# Fitting a helical minibinder to the sheet of enhancer of rudimentary homolog

An exposed beta sheet poses a mixed chemical problem: a binder has to cover aromatic and aliphatic side chains while accommodating the charges and backbone groups beside them. Here an 87-residue minibinder faced such a surface on enhancer of rudimentary homolog. All structures and binding outcomes were computed, and none was tested experimentally.

Target sequence: MSHTILLVQPTKRPEGRTYTDYESVNGCMEGVCKLYEEHWKRMNPNSPSITYNISQLCDFIDDVADLSCFVYQADTQTYQPYNKDWIKEKIDMLLC

Starting binder: MKTLKEKMKELKKELKEAKKEFKEELKKNKDPETRKKILKEFKKVFADFLWEFKKLADSAGDDDSEELNSAFKIIIEFIQLLHEFNR

The two are predicted to dock like this:
Amino acid sequence: MSHTILLVQPTKRPEGRTYTDYESVNGCMEGVCKLYEEHWKRMNPNSPSITYNISQLCDFIDDVADLSCFVYQADTQTYQPYNKDWIKEKIDMLLC
Amino acid sequence: MKTLKEKMKELKKELKEAKKEFKEELKKNKDPETRKKILKEFKKVFADFLWEFKKLADSAGDDDSEELNSAFKIIIEFIQLLHEFNR
């Protein structure tokens, strides 16, 4: 279990900066997928369902102005920062 | 011009002060609706701190690991406090 802190800046405006924390890396990655689902629903309110497409999710992540996380490392008792590319890789591993 | 070490010291001091103020506000206010507002305000303060810390961590070199580690310990303490309040 690696406590994970997700940092999100949705647009270029710094006023929208937020954080959310999770009990695991996988919980955090599911949280990022939920951000995409909420975005997709706002853009497509009349659509009956979402099909997960890793390419569309990665495009969403790339369009977020800033996205990163801090992951707890039990062996060093510290948090390690990770960027968008790492997050995309972990989500790909989770969904595949 | 301030160094990364000086900026980190200031940030840690600000977080420690915010943590103390948060505890004091919770002691003074027992009303559930007021405590909910206090929690919301301090989560915003903590979010601002995390984002400032991220900027410093992004610019940190290998020689800065002790400063980053020290700040993460305070971050953990604050997160634990926020979780205890939500119980």

The binder's second and third helices lay across target I5, L7, Y19, F70 and Y79, with charged target R17, D21 and D66 nearby. Each step made two replacements in the incumbent, the best design so far. Residues belong to the binder unless labelled as the target's.

## Step 1

With A to Y at position 47 and W to T at position 51, the binder likely ranked far below the incumbent. In helix 2, A47 had rested against target Y19, while W51 had spanned target L7, V8, Q9, R17 and D66 and hydrogen-bonded to the target T18 backbone. The variant could not be placed reliably, so its contacts were unknown. Either crowding at 47 or loss of the broad indole ring could have been responsible.

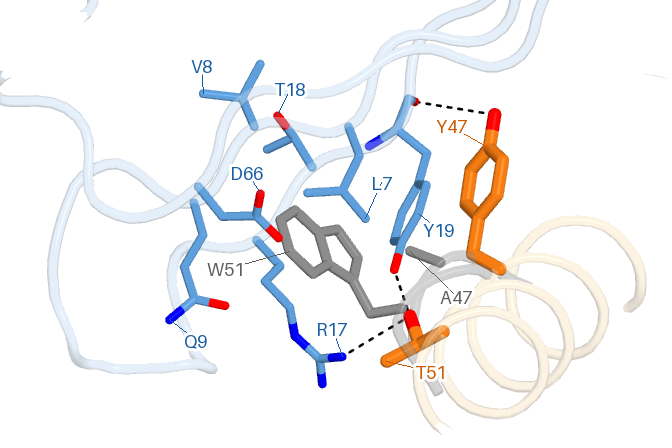
W to T at position 51 and A to Y at position 47, with old side chains gray, new ones orange, and target residues including L7, R17 and Y19 blue. Each close-up shows one of several predicted models, with close polar atoms joined by dashes; a bond that most other predictions lack is treated as absent in the text.

## Step 2

With L to F at position 50 and F to S at position 72 in place, the modelled target was engaged far worse. F50 added target I5 to leucine's contacts with target L7 and Y19. In helix 3, S72 hydrogen-bonded to the target Y79 backbone but gave up phenylalanine's contact with target F70. Uncovering that ring plausibly cost more than a polar bond repaid.

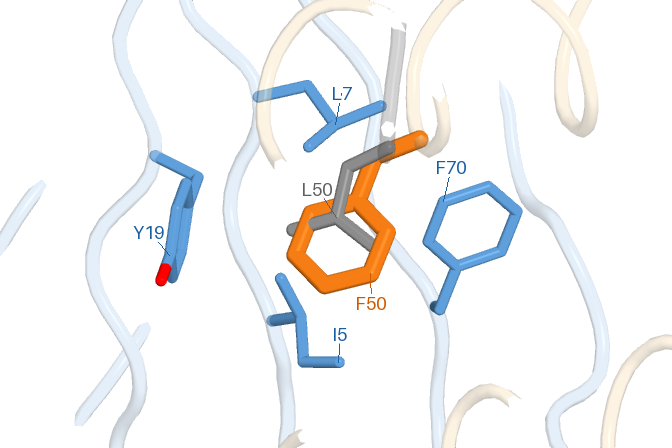
L to F at position 50, beside target I5, L7, Y19 and F70.

## Step 3

What E to K at position 41 and N to Q at position 69 did to predicted binding was improve it, and both were carried forward. Glutamine, one methylene longer, kept the contact with target T78 and reached a hydrogen bond to the target Y79 backbone. Position 41 had no lasting target contact either way, although its charge reversal may have contributed.

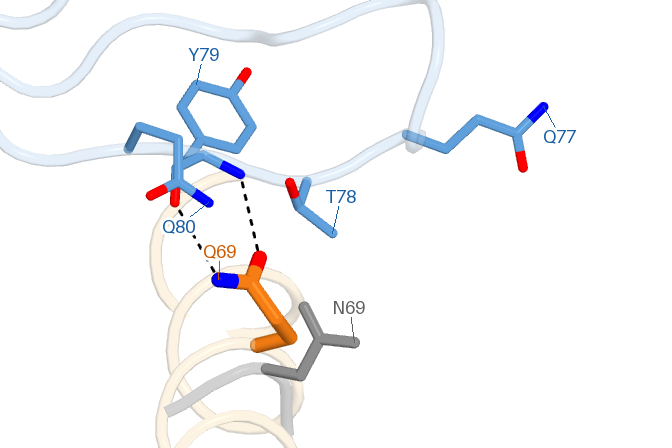
N to Q at position 69, near target T78 and Y79.

## Step 4

Our model suggested that K to R at position 54 with S to A at position 59 hindered recognition. Arginine retained lysine's salt bridge to target D66 and added a hydrogen bond to target S68, while position 59 stayed off the interface. W51 switched its hydrogen bond from the target T18 backbone to target D66, suggesting that the bulkier arginine disturbed its neighbour.

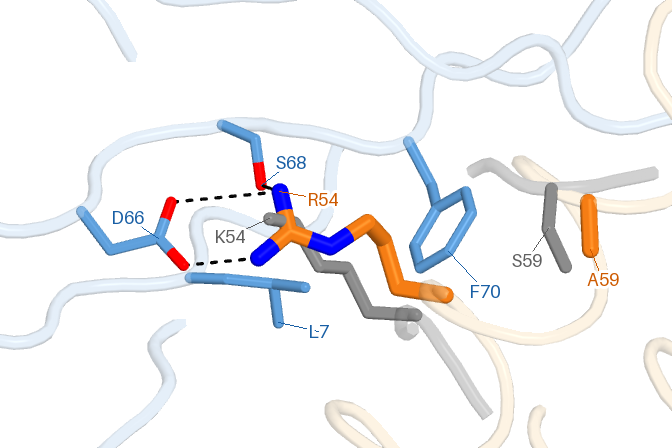
K to R at position 54 and S to A at position 59, with target L7, D66, S68 and F70.

## Step 5

With K to L at position 44 and K to R at position 54, the binder was predicted to bind far less avidly. R54 behaved as before, and W51 again lost its backbone bond. Leucine also forfeited the hydrogen bond from K44 to the target E15 backbone, which may explain the steeper fall.

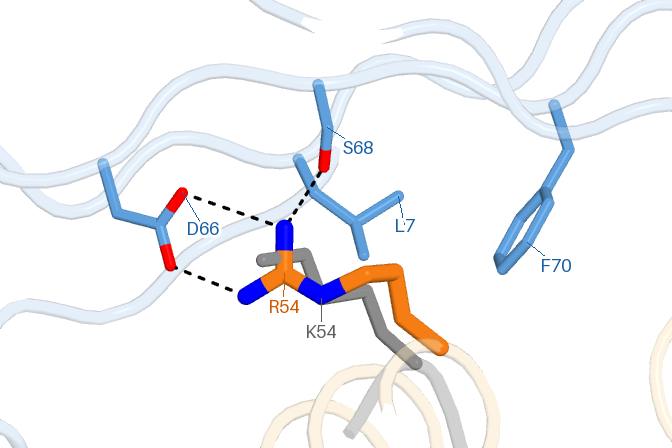
K to R at position 54, facing target D66 and S68.

## Step 6

Given A to K at position 47 and H to F at position 83, the model expected diminished binding. K47 touched target T18 as well as target Y19. F83 lay against target D21 without histidine's hydrogen bond, probably a poor arrangement for a carboxylate. Q69 also lost its backbone bond.

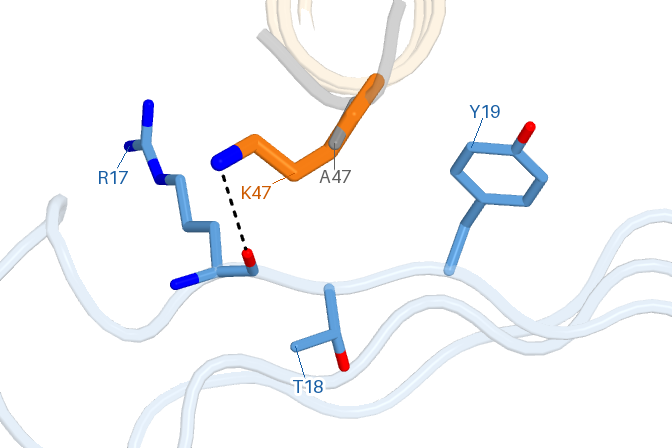
A to K at position 47, beside target R17, T18 and Y19.

## Step 7

With K to F at position 54 and I to V at position 76, the binder likely ranked far below the incumbent. F54 extended to target P81 and Y82 but surrendered the salt bridge to target D66, and W51 lost its backbone bond. V76 still met target Y79. Wider contact did not ensure a better prediction, perhaps because the ring suited this partly polar patch poorly.

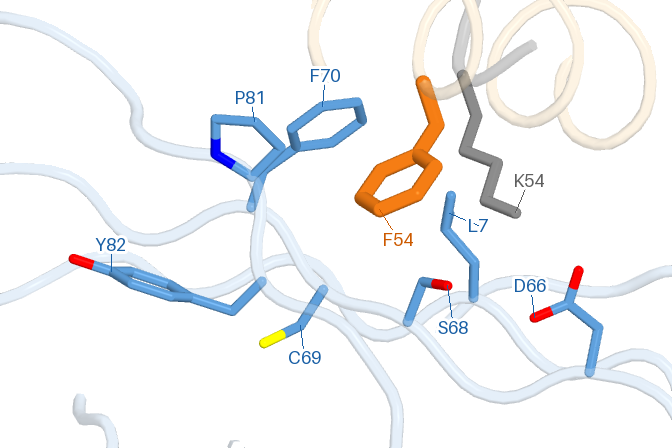
K to F at position 54, among target D66, F70, P81 and Y82.

## Step 8

With F to Y at position 46 and F to L at position 72 in place, predicted engagement was far worse. Position 46 stayed against target Y19, while L72 kept target Y79 but lost target F70. This echoed step 2 and suggested that bridging both rings mattered, though the new hydroxyl at 46 could also have hurt.

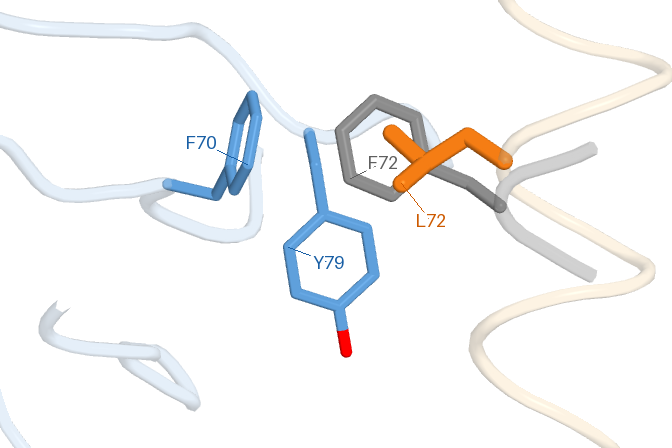
F to L at position 72, with target F70 and Y79.

## Step 9

The effect of F to I at position 46 and L to I at position 68 was to improve computed binding, giving a new incumbent. I46 still leaned on target Y19, and position 68 remained without a steady partner. K43 now met target Y19 and bonded to its backbone, and K44 settled against target E15. These gains apparently outweighed the loss of the W51 backbone bond and of the contact between I79 and target I5.

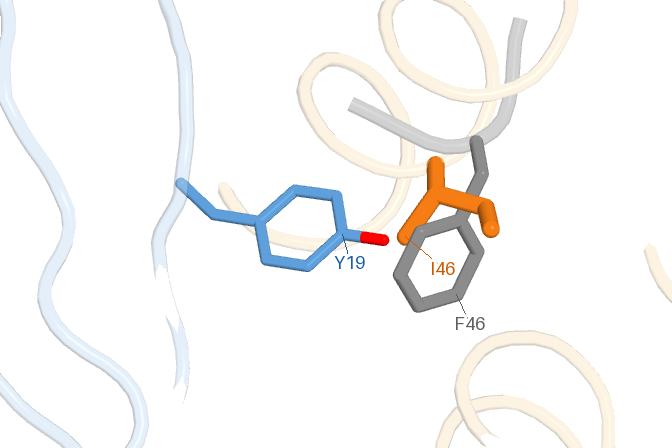
F to I at position 46, next to target Y19.

## Step 10

Our model suggested that K to L at position 44 and K to R at position 54 now left recognition essentially unaffected, and the incumbent stayed. L44 left target E15 and only grazed target R17, while R54 preserved the bonds to target D66 and S68. The backbone bonds lost in step 5 were already absent here, which may be why the same pair was tolerated.

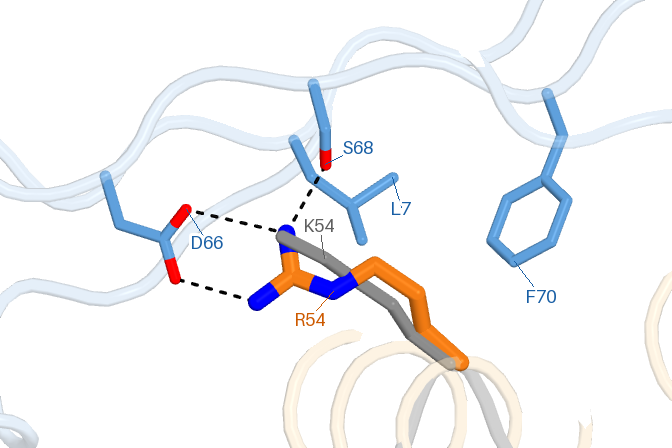
K to R at position 54, near target D66, S68 and F70.

## Step 11

With F to M at position 72 and L to H at position 82, the binder was expected to bind more avidly, and both replacements were kept. Flexible methionine dropped target I5 but spanned target F70 and Y79, as serine and leucine had not. Position 82 merely brushed target Y19 before and after, and Q69 lost its backbone bond. The contacts did not explain the gain.

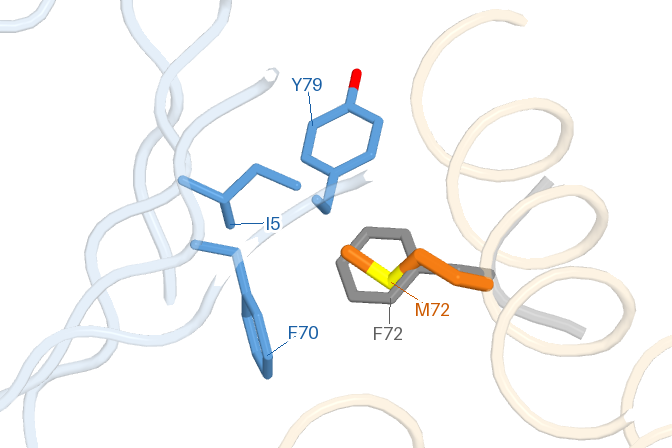
F to M at position 72, with target I5, F70 and Y79.

## Step 12

Given K to N at position 44 and W to R at position 51, the model expected roughly unaltered binding, and neither was adopted. Hydrogen bonding at 44 moved from the backbone of target P14 to that of target E15 and R17. R51 abandoned much of tryptophan's footprint and approached the like charge of target R17. New salt bridges, from R51 to target D66 and from D48 to target R17, may have compensated.

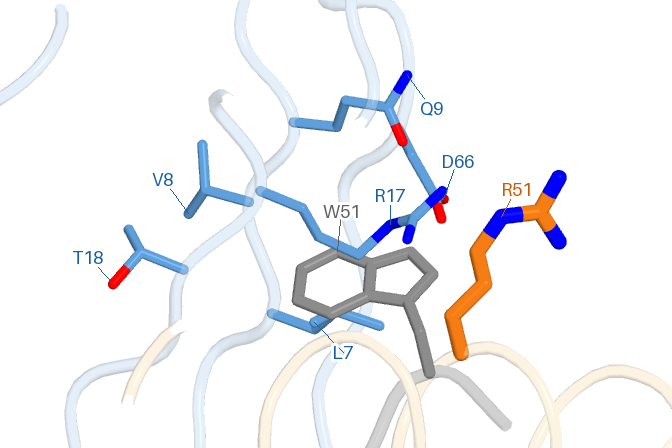
W to R at position 51, near target L7, Q9, R17 and D66.

## Step 13

With W to A at position 51 and K to P at position 54, the binder likely ranked below the incumbent. A51 retained only target R17 and P54 only target F70, so neither bonded to target D66. Proline, lacking a backbone amide hydrogen, may also have strained helix 2.

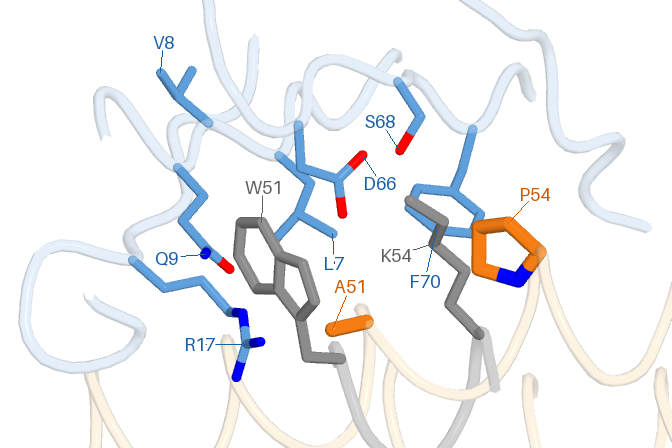
W to A at position 51 and K to P at position 54, with target R17, D66 and F70.

## Step 14

With K to A at position 54 and H to K at position 83 in place, the modelled target was engaged about as well as by the incumbent, which remained. A54 kept target F70 but lost the bonds to target D66 and S68. K83 exchanged histidine's hydrogen bond to target D21 for a salt bridge, possibly offsetting that loss.

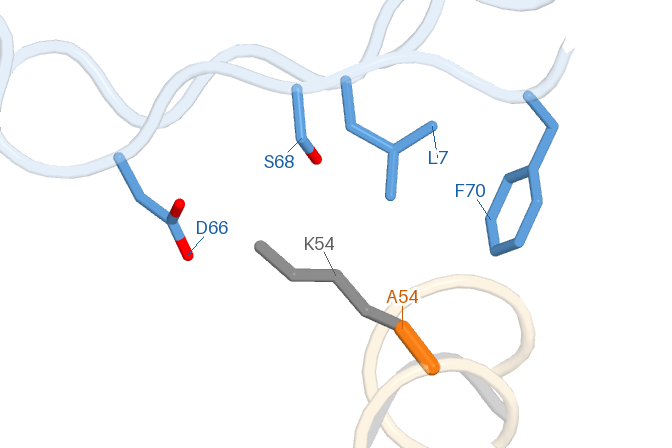
K to A at position 54, beside target D66, S68 and F70.

## Step 15

What K to R at position 43 and F to L at position 53 did to predicted binding was essentially nothing, and both were set aside. R43 kept the backbone bond to target Y19 and added a hydrogen bond to target T20, while L53 nearly withdrew from target F70. Gains and losses may have cancelled.

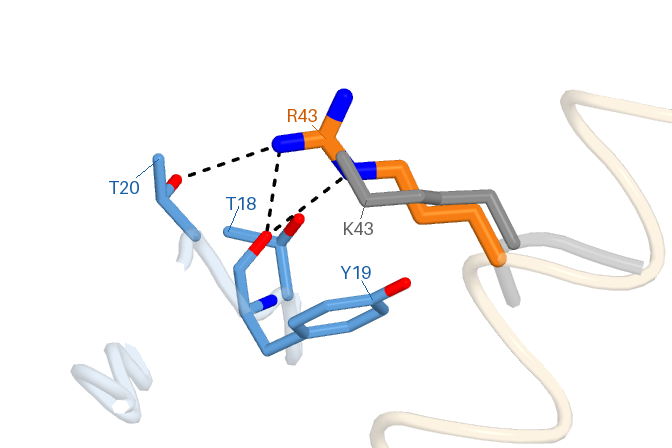
K to R at position 43, along target T18, Y19 and T20.

## Step 16

With L to F at position 50 and I to V at position 79, the binder was predicted to bind much as before, so the incumbent stood. F50 covered the same target residues as leucine. V79 lost target I5, but I76 picked it up. This tolerance of F50 hinted that serine had been the larger problem in step 2.

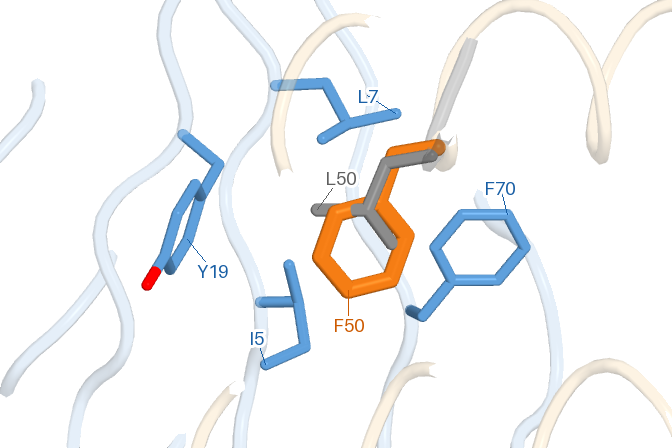
L to F at position 50, over target I5, L7, Y19 and F70.

## What the predictions favored

The best design came from step 11 and ranked far above the start in predicted binding. It carried K41, I46, I68, Q69, M72 and H82.

Final binder: MKTLKEKMKELKKELKEAKKEFKEELKKNKDPETRKKILKKFKKVIADFLWEFKKLADSAGDDDSEEIQSAMKIIIEFIQLHHEFNR

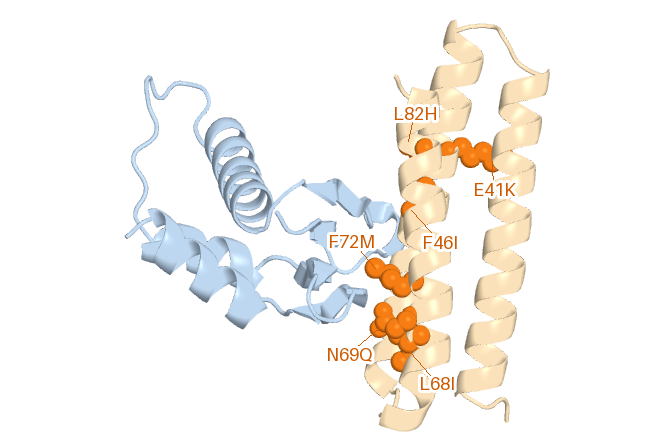
The final complex, with the target pale blue, the binder pale orange and side chains that differ from the start as orange spheres.

Because replacements came in pairs, preferences at single positions remained inferences. The predictions favored a nonpolar centre: I46 on target Y19, leucine or phenylalanine at 50 over target I5, L7, Y19 and F70, and I76 and I79 alongside. Position 72 did best with a side chain reaching both target F70 and Y79, as methionine and phenylalanine did.

Around that centre they favored polar partners: lysine or arginine at 43 for the target Y19 backbone, Q69 beside target T78, and histidine or lysine at 83 for target D21. Position 51 suited a large hydrogen-bond donor, tryptophan or arginine, near target D66. K54 served the same acid but was replaceable in some backgrounds.

The predictions disfavored pairs that put bulk at 47, a small residue at 51, phenylalanine or proline at 54, serine or leucine at 72, or phenylalanine at 83.